# Substitutions in a minibinder against a tetratricopeptide repeat protein

The target was a tetratricopeptide repeat protein from Pseudomonadota.

Target sequence: MKTLLRIASYLLVMAVGLGAGFYFGTGINKATAEAFDMAEFEYYAAHVETQLSEGTDATREEAIHTFLALIEKRKARPNELFTEKILAADSALSYARLAALAQKRGATQEAQQYLKRAESFCPQIGWQECSAEKITSMVQRLDKQGIFKAGAGK

Starting binder sequence: SRFLFRKLLYVYKRYGGLESDEAIEETAAILAPPKSDDQVEEYLIRFGLDPDSPTLARIKRRARELRPRL

A model of the two together, with the target as the first chain:
């Protein structure tokens, strides 16, 4: 009787400890993964900003394509912090930037394809009177220190 | 600084959007120290706010008021 009661008590304590350890471990791993995903997203978005201001047209295009690839990766893994609206807004801005770079190279048809793709995100973004023209005007204002910087065409 | 999107998402969830006076104040406080008016607008647009919205304008104005002028 006493021996069985002692064994049962130890088993109960171990089960509670293992259950608590498993629960906290899975919760910590999820929170860590979400923090990493947010840091990764912000890092590559900041890398685009850096290349727009300080890079070459080639490094700008590479940074933007890398960021777009990351956006697609985030769509494939649902996360309440990466909403469809946020991902669509970043996609639309990215494609409008690629259009501006293509136009700068004289690739007018490529630029028009990028603008059409940027505009295709308008339903998900939900901006009033959303259009390729509105998205382009935002990019021009936001990027006045890079692609659209006066004298930067050199 | 880092994690500005995370901070803004938590404000959005806490207040059920960015339209309330409390959400506007907290968002402006998060964006004021590290950002100029153009950078504040960029983050809000990337967060999905309409560039022509009254909410964006209020946040930008309040962030400017909180930002040191030096």
């Amino acid at each position: 009787m006493k021996t069985l009661l002692r064994i049962a008590s130890y088993l109960l304590v171990m089960a509670v400890g293992l259950g608590a350890g498993f629960y906290f471990g899975t919760g910590i791993n999820k929170a860590t993964a979400e923090a990493f995903d947010m840091a990764e997203f912000e890092y590559y978005a900041a890398h685009v900003e850096t290349q727009l201001s300080e890079g070459t047209d080639a490094t700008r295009e590479e940074a933007i394509h890398t960021f777009l690839a990351l956006i697609e990766k985030r769509k494939a893994r649902p996360n309440e912090l990466f909403t469809e609206k946020i991902l669509a807004a970043d996609s639309a801005l990215s494609y409008a930037r690629l259009a501006a770079l293509a136009q700068k190279r004289g690739a007018t048809q490529e630029a028009q394809q990028y603008l059409k793709r940027a505009e295709s995100f308008c339903p998900q973004i939900g901006w009033q009177e959303c259009s390729a023209e509105k998205i382009t005007s935002m990019v021009q204002r936001l990027d006045k220190q890079g692609i659209f910087k006066a004298g930067a065409g050199k | 600084s880092r994690f500005l999107f995370r901070k803004l998402l938590y404000v959005y969830k806490r207040y059920g959007g960015l339209e309330s006076d409390e959400a506007i104040e907290e968002t402006a406080a998060i964006l004021a120290p590290p950002k100029s008016d153009d950078q504040v607008e960029e983050y809000l647009i990337r967060f999905g706010l309409d560039p022509d919205s009254p909410t964006l304008a209020r946040i930008k104005r309040r962030a400017r008021e909180l930002r040191p002028r030096l």

Nothing was measured at the bench; all structures and effects on binding were computed.

## 1. F3Y, L49F

In terms of predicted binding, F3Y with L49F was a step backward from the starting sequence. Binder Phe3 had made a backbone hydrogen bond to target Glu42, which Tyr3 only grazed. Binder position 49 kept its backbone bond to target Trp127. The lost bond may explain the decline, though neither substitution was tested alone.

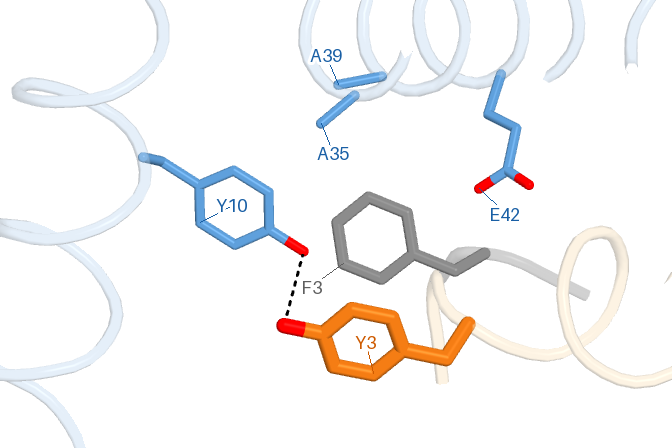
F3Y, with the old side chain in gray, the new one in orange, and target residues including Ala39 and Glu42 in blue. Throughout, dashed lines are the polar contacts of just the one model drawn; only those that persist from model to model count as bonds in the text.

## 2. Y10L, R46N

Computed for Y10L with R46N: much weaker binding. Binder position 10 had no stable contact before or after. Binder Arg46 had packed against target Asp90 and formed a salt bridge with it, whereas the shorter, neutral Asn46 hardly reached it. Losing that charge pair was the likelier cause.

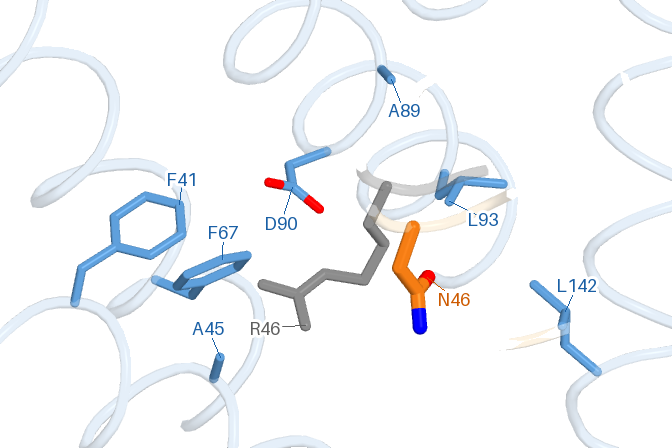
R46N near target Asp90 and Leu93.

## 3. L4I, D38N, E41F, D50Y

Given L4I, D38N, E41F and D50Y, the binder was expected to bind far worse. Its Asp38, Glu41 and Asp50 had paired with target Lys144, Arg141 and Lys134, respectively. Those salt bridges disappeared, as did the hydrogen bond from Asp50 to the target's Gln128 backbone. Both new rings packed against the target, but apparently could not make up for the combined polar losses.

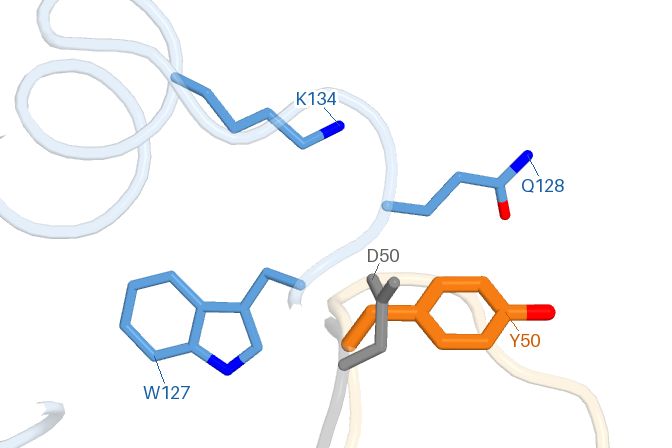
D50Y near target Trp127, Gln128 and Lys134.

## 4. F5H, E42D, I45L, P51L

The modelled complex with the F5H, E42D, I45L, P51L mutant was far less tight than with the parent sequence. In the parent, Phe5, Ile45 and Pro51 had covered hydrophobic target residues including Ile86, Trp127 and Met138, and binder Glu42 had paired with target Arg97. The mutant could not be placed reliably, so no particular contact could be blamed.

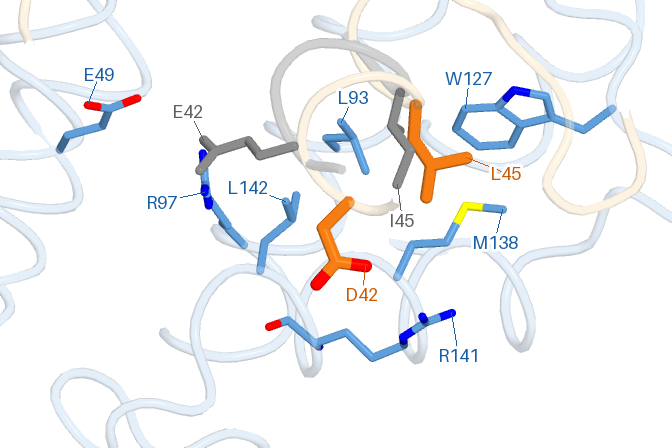
I45L and E42D with target Arg97, Trp127 and Met138.

## 5. F5A, P51I

With F5A and P51I on the binder, predicted affinity fell sharply, and no dependable binding arrangement emerged. Alanine removed the ring that had rested on target Ile86, while isoleucine replaced the rigid proline lying against target Trp127, Lys134 and Met138. Lost packing or an altered loop shape could have been responsible.

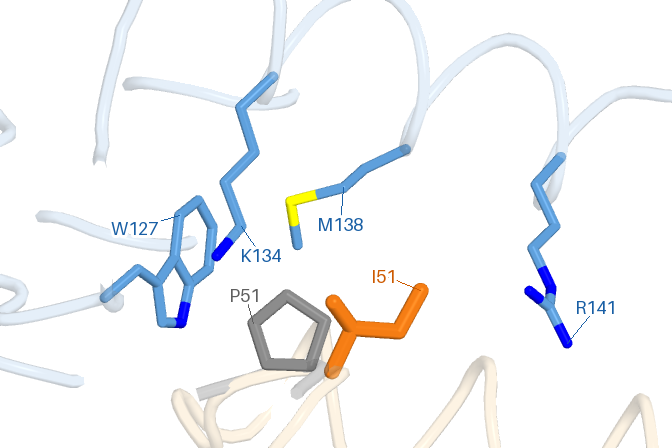
P51I with target Trp127, Lys134 and Met138.

## 6. R6V, R46H

For predicted binding, R6V with R46H was a setback. Binder Val6 still touched target Met38. Binder His46 hydrogen-bonded to target Asp90 and leaned on Leu93, but the salt bridge was gone. A mostly neutral histidine seemed a poorer partner for this carboxylate than arginine.

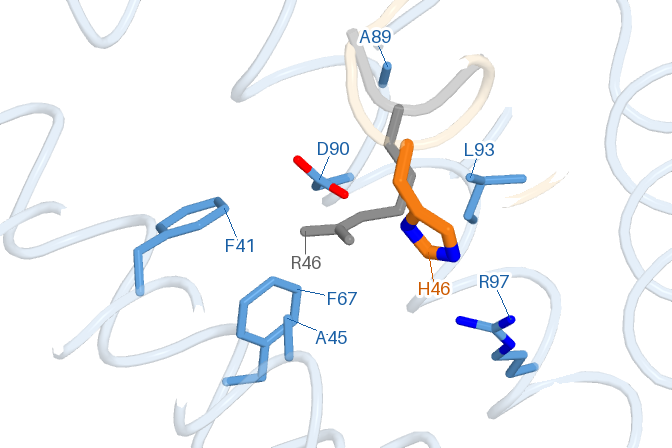
R46H near target Asp90 and Leu93.

## 7. F3H, G48M, L49M

The calculation for F3H, G48M and L49M gave much weaker binding. All three original residues had made backbone hydrogen bonds, Phe3 to target Glu42 and the others to target Trp127. The mutant's placement was too uncertain to assign contacts. Glycine permits turns that other residues resist, so Met48 may have strained the binder's loop.

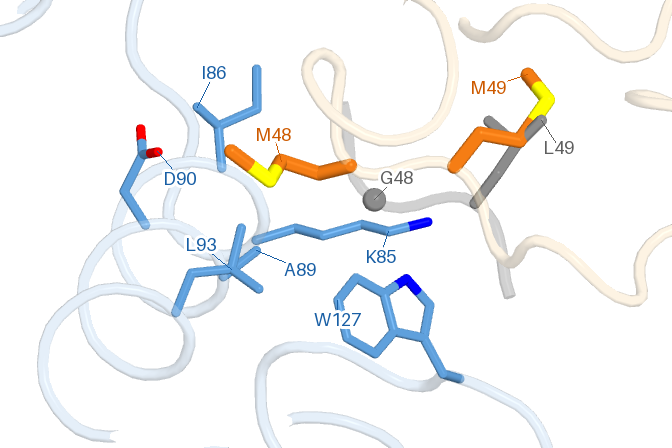
G48M and L49M with target Lys85, Ile86 and Trp127.

## 8. F5H, I45V, D50Y

A binder given F5H, I45V and D50Y was predicted to bind far worse, and it had no well-defined position on the target. Histidine put a more polar ring where Phe5 had met target Ile86, valine shortened a side chain facing target Met138, and tyrosine removed the carboxylate bonded to the target's Gln128 backbone. Any of these could have contributed.

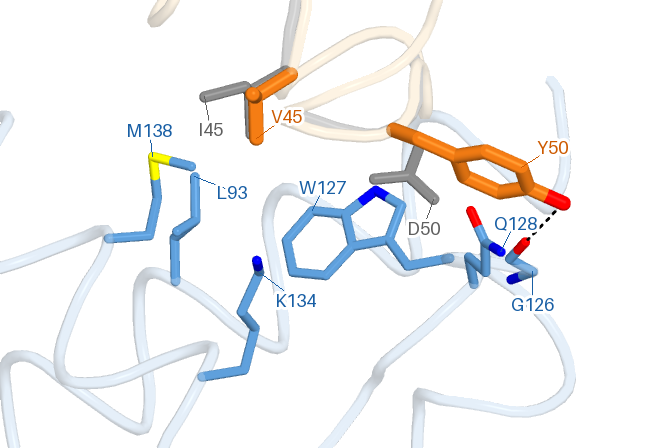
I45V and D50Y with target Trp127, Gln128 and Met138.

## 9. Y10L, D38L

The complex with the Y10L, D38L mutant was computed to be tighter than the parent's. Binder position 38 traded a salt bridge to target Lys144 for packing against target Arg141, whose long aliphatic stem plausibly suited leucine. Binder Leu10 made no lasting contact, though an indirect contribution remained possible. This mutant became the parent sequence.

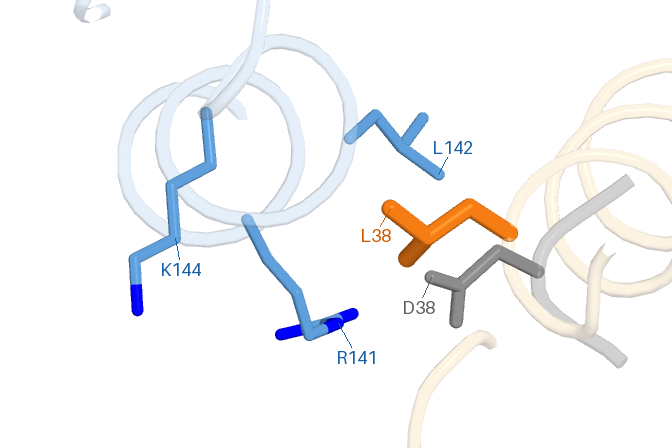
D38L near target Arg141, Leu142 and Lys144.

## 10. L9A, T27S

With L9A and T27S on the binder, predicted affinity roughly matched the parent's. Binder Ala9 settled against target Leu81, which Leu9 had only brushed, and position 27 stayed out of contact. Binder Phe5 and Arg6 gained packing on target Met38 and Ala35, respectively, without evident benefit. The parent sequence was kept.

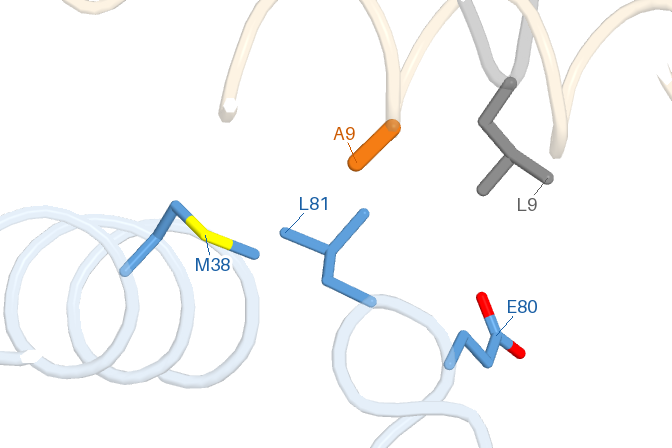
L9A near target Met38, Glu80 and Leu81.

## 11. R6F, I45L

In terms of predicted binding, R6F with I45L was an improvement. Binder Arg6 had only skimmed target Met38 in this parent; Phe6 packed against it and made a backbone hydrogen bond to target Glu42. Binder Leu45 retained contact with target Met138 but not Trp127. Aromatic rings pair well with methionine, which suggested a role for Phe6 without isolating it. Both substitutions were carried forward.

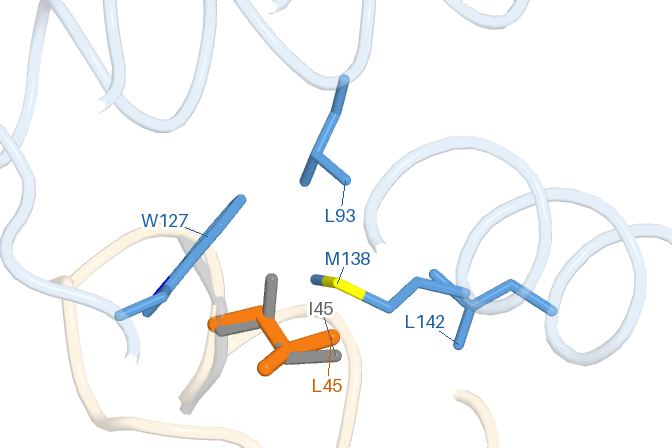
I45L near target Leu93, Trp127, Met138 and Leu142.

## 12. L38Y, L45F, F47Q, P51L

Computed for L38Y, L45F, F47Q and P51L: a large loss of binding. Binder Phe45 reached more of the hydrophobic surface, but Tyr38 left target Arg141, Gln47 largely let go of target Ile86, and Leu51 lost target Trp127. The backbone bond from binder Leu49 to Trp127 also vanished, although Gly48 regained one. Broader packing at one position apparently did not offset the disruption around it.

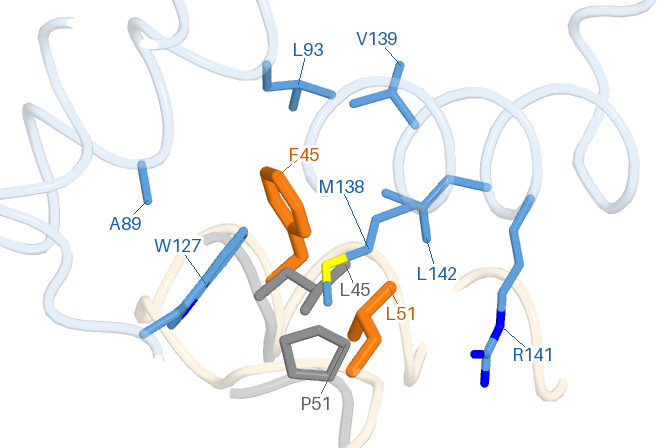
L45F and P51L near target Leu93, Trp127, Met138 and Leu142.

## 13. F6V, G48L

Given F6V and G48L, the binder was expected to hold the target far less well, and no trustworthy complex was obtained. Valine removed the ring lying on target Met38. Binder Gly48 had sat near target Lys85, Ala89, Ile125 and Trp127, where leucine might have forced the loop to rearrange.

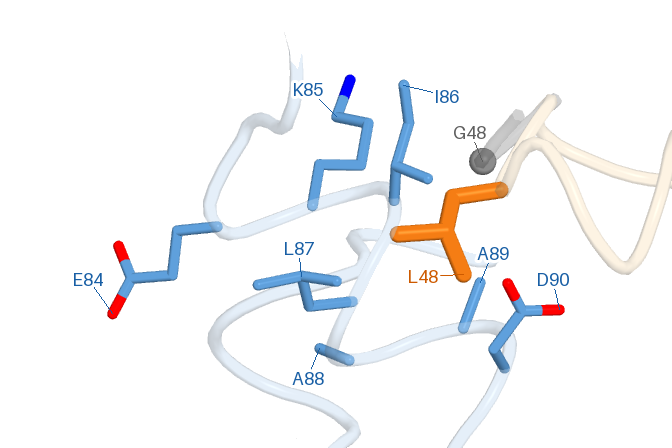
G48L laid onto the parent's pose, with target Lys85, Ile86 and Ala89.

## 14. L4I, L9A, R61A

The modelled complex with the L4I, L9A, R61A mutant held together more tightly than the parent's. Binder Ile4 preserved a backbone bond to target Glu42, position 9 switched from target Met38 to Leu81, and position 61 remained out of contact. Binder Phe5, Phe6 and Lys13 gained packing on target Glu42, Leu81 and Glu80, respectively.

The small alanine may have let the first helix sit closer. However, L9A had brought no gain in mutant 10, so any benefit probably depended on its surroundings. All three substitutions entered the parent sequence.

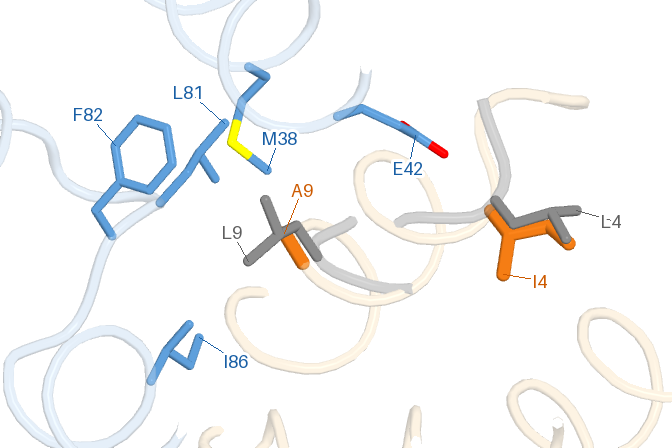
L9A and L4I near target Met38, Glu42 and Leu81.

## 15. S1Y, L38S

With S1Y and L38S on the binder, predicted affinity decreased. Binder Tyr1 lost the hydrogen bond that serine had made to target Glu42, and Ser38 gave up leucine's light touch on target Arg141. Either loss may have mattered, despite a salt bridge gained between binder Asp52 and target Lys134.

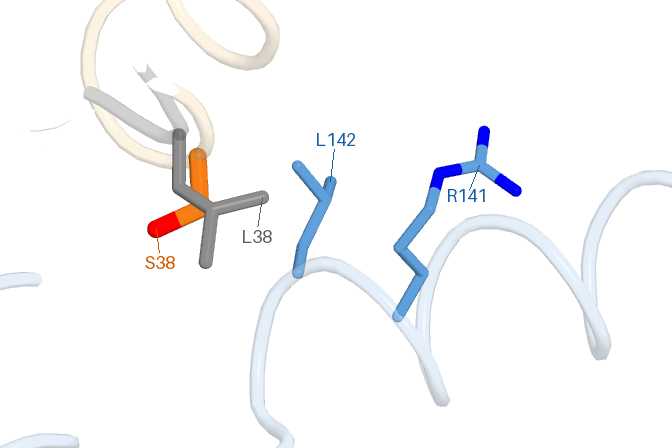
L38S near target Arg141 and Leu142.

## 16. L38Q, E41I, E42R, R46Y

In modelled binding, L38Q, E41I, E42R and R46Y together were a step backward. Binder Gln38 bonded to the target's Arg141 backbone, Arg42 paired with target Glu49, and Tyr46 hydrogen-bonded to target Glu49 and Arg97. However, the parent's salt bridges to target Arg141, Arg97 and Asp90 were all removed, and they appeared to be worth more than their replacements.

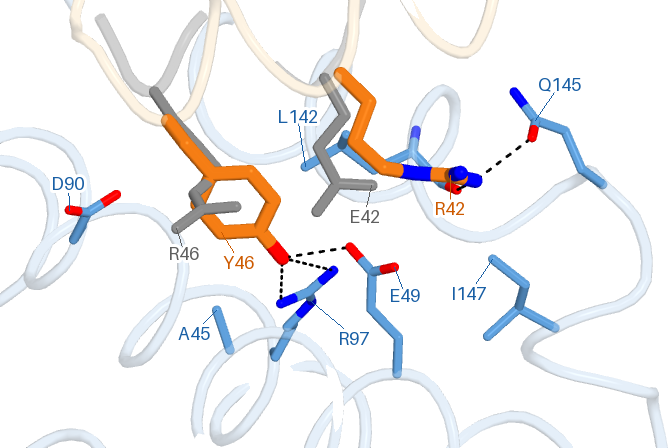
R46Y and E42R near target Glu49, Asp90 and Arg97.

## 17. F5Y, F6I, E42M, G48Y

The prediction for F5Y, F6I, E42M and G48Y was much weaker binding. Binder Tyr5 lost target Phe41 and Ile86, while Ile6 lost target Leu81 and the backbone bond to target Glu42. The binder's neutral Met42 could not form a salt bridge with target Arg97. Binder Tyr48 found packing on target Lys85 and Ile86, seemingly too little to compensate.

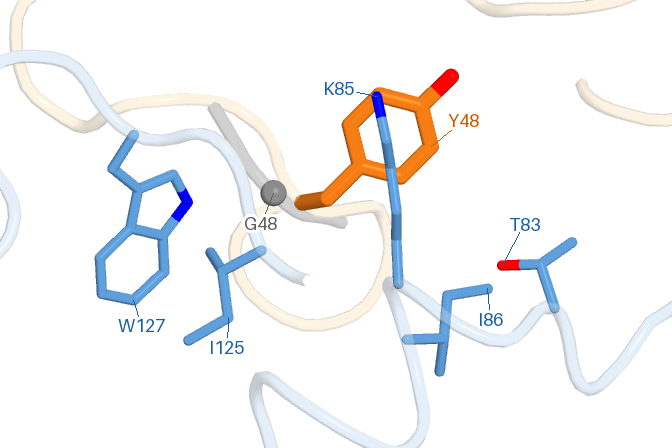
G48Y near target Lys85, Ile86 and Trp127.

## 18. E19D, P34L, L49V, L56F

Given E19D, P34L, L49V and L56F, the binder was predicted to bind better. Only position 49 contacted the target, keeping its backbone bond to Trp127. Binder Leu45 and Gly48 also engaged that tryptophan, and Tyr12 met target Ile86, although Asp50 lost its salt bridge to target Lys134. A subtle reshaping of the binder was possible, but the contacts singled out no substitution. All four were carried forward.

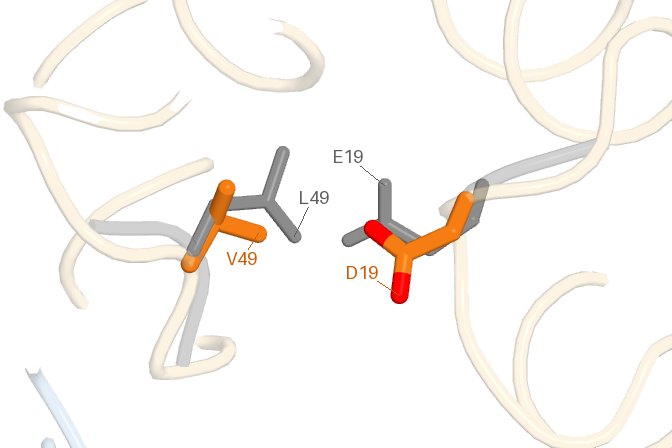
L49V and E19D, with no target residue close enough to be drawn.

## 19. F5L, V49L

The complex with the F5L, V49L mutant was computed to be less tight than the parent's. Binder Leu5 kept target Phe41 and Glu42 but lost Met38 and Ile86, and binder Tyr12 came away from target Thr83 and Ile86. Leucine probably could not span the patch that phenylalanine had covered. The reversion at position 49 preserved the backbone bond but may also have contributed.

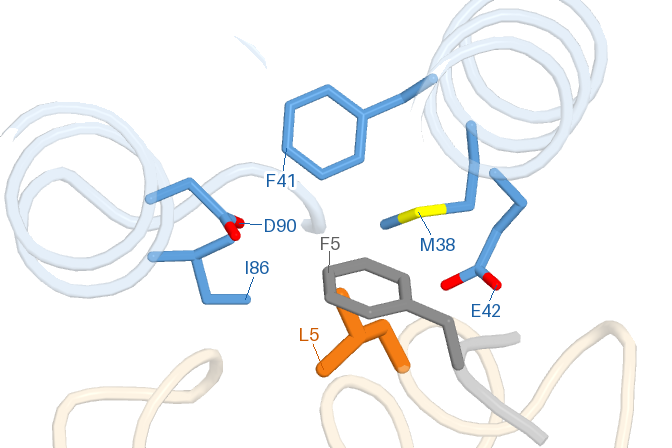
F5L near target Met38, Phe41, Glu42 and Ile86.

## Final design and what the predictions favored

Mutant 18 was the best design, with a confidently modelled interface and far better predicted binding than the start. It carried L4I, R6F, L9A, Y10L, E19D, P34L, D38L, I45L, L49V, L56F and R61A.

Final sequence: SRFIFFKLALVYKRYGGLDSDEAIEETAAILAPLKSDLQVEEYLLRFGVDPDSPTFARIKARARELRPRL

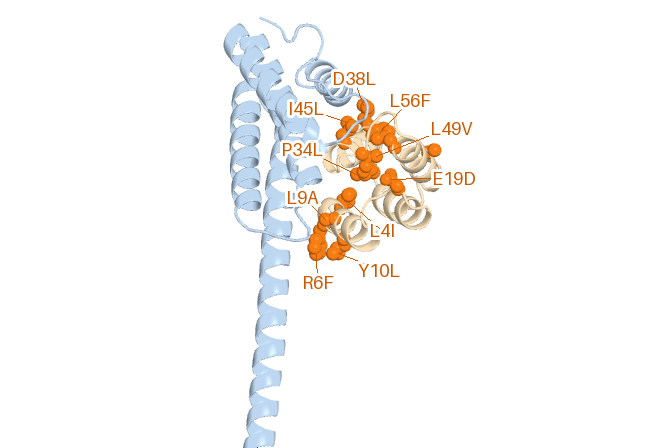
The final complex, with the target in pale blue, the binder in pale orange, and side chains that differ from the start as orange spheres.

Because every mutant combined substitutions, preferences at single positions remained inferences. On the binder's first helix, the predictions favored phenylalanine at 5 and 6 over the hydrophobic patch of target Met38, Phe41, Leu81 and Ile86, with backbone bonds to target Glu42. Alanine sufficed at 9, and binder Lys13 paired with target Glu80.

On the third helix, they favored leucine at 38 against target Arg141, an aliphatic side chain at 45 against target Trp127 and Met138, and phenylalanine at 47 against target Ile86. Complementary charges surrounded this packing: binder Glu41, Glu42 and Arg46 faced target Arg141, Arg97 and Asp90, respectively. The following loop did best with Gly48, Val49, Asp50 and Pro51, holding target Trp127 through backbone bonds and packing.

The changes to avoid, by these predictions, were giving up those third-helix salt bridges, shrinking the phenylalanines at 5 and 6 or making position 5 more polar, and replacing the loop's glycine, aspartate or proline with bulkier residues, even when the replacement made new contacts.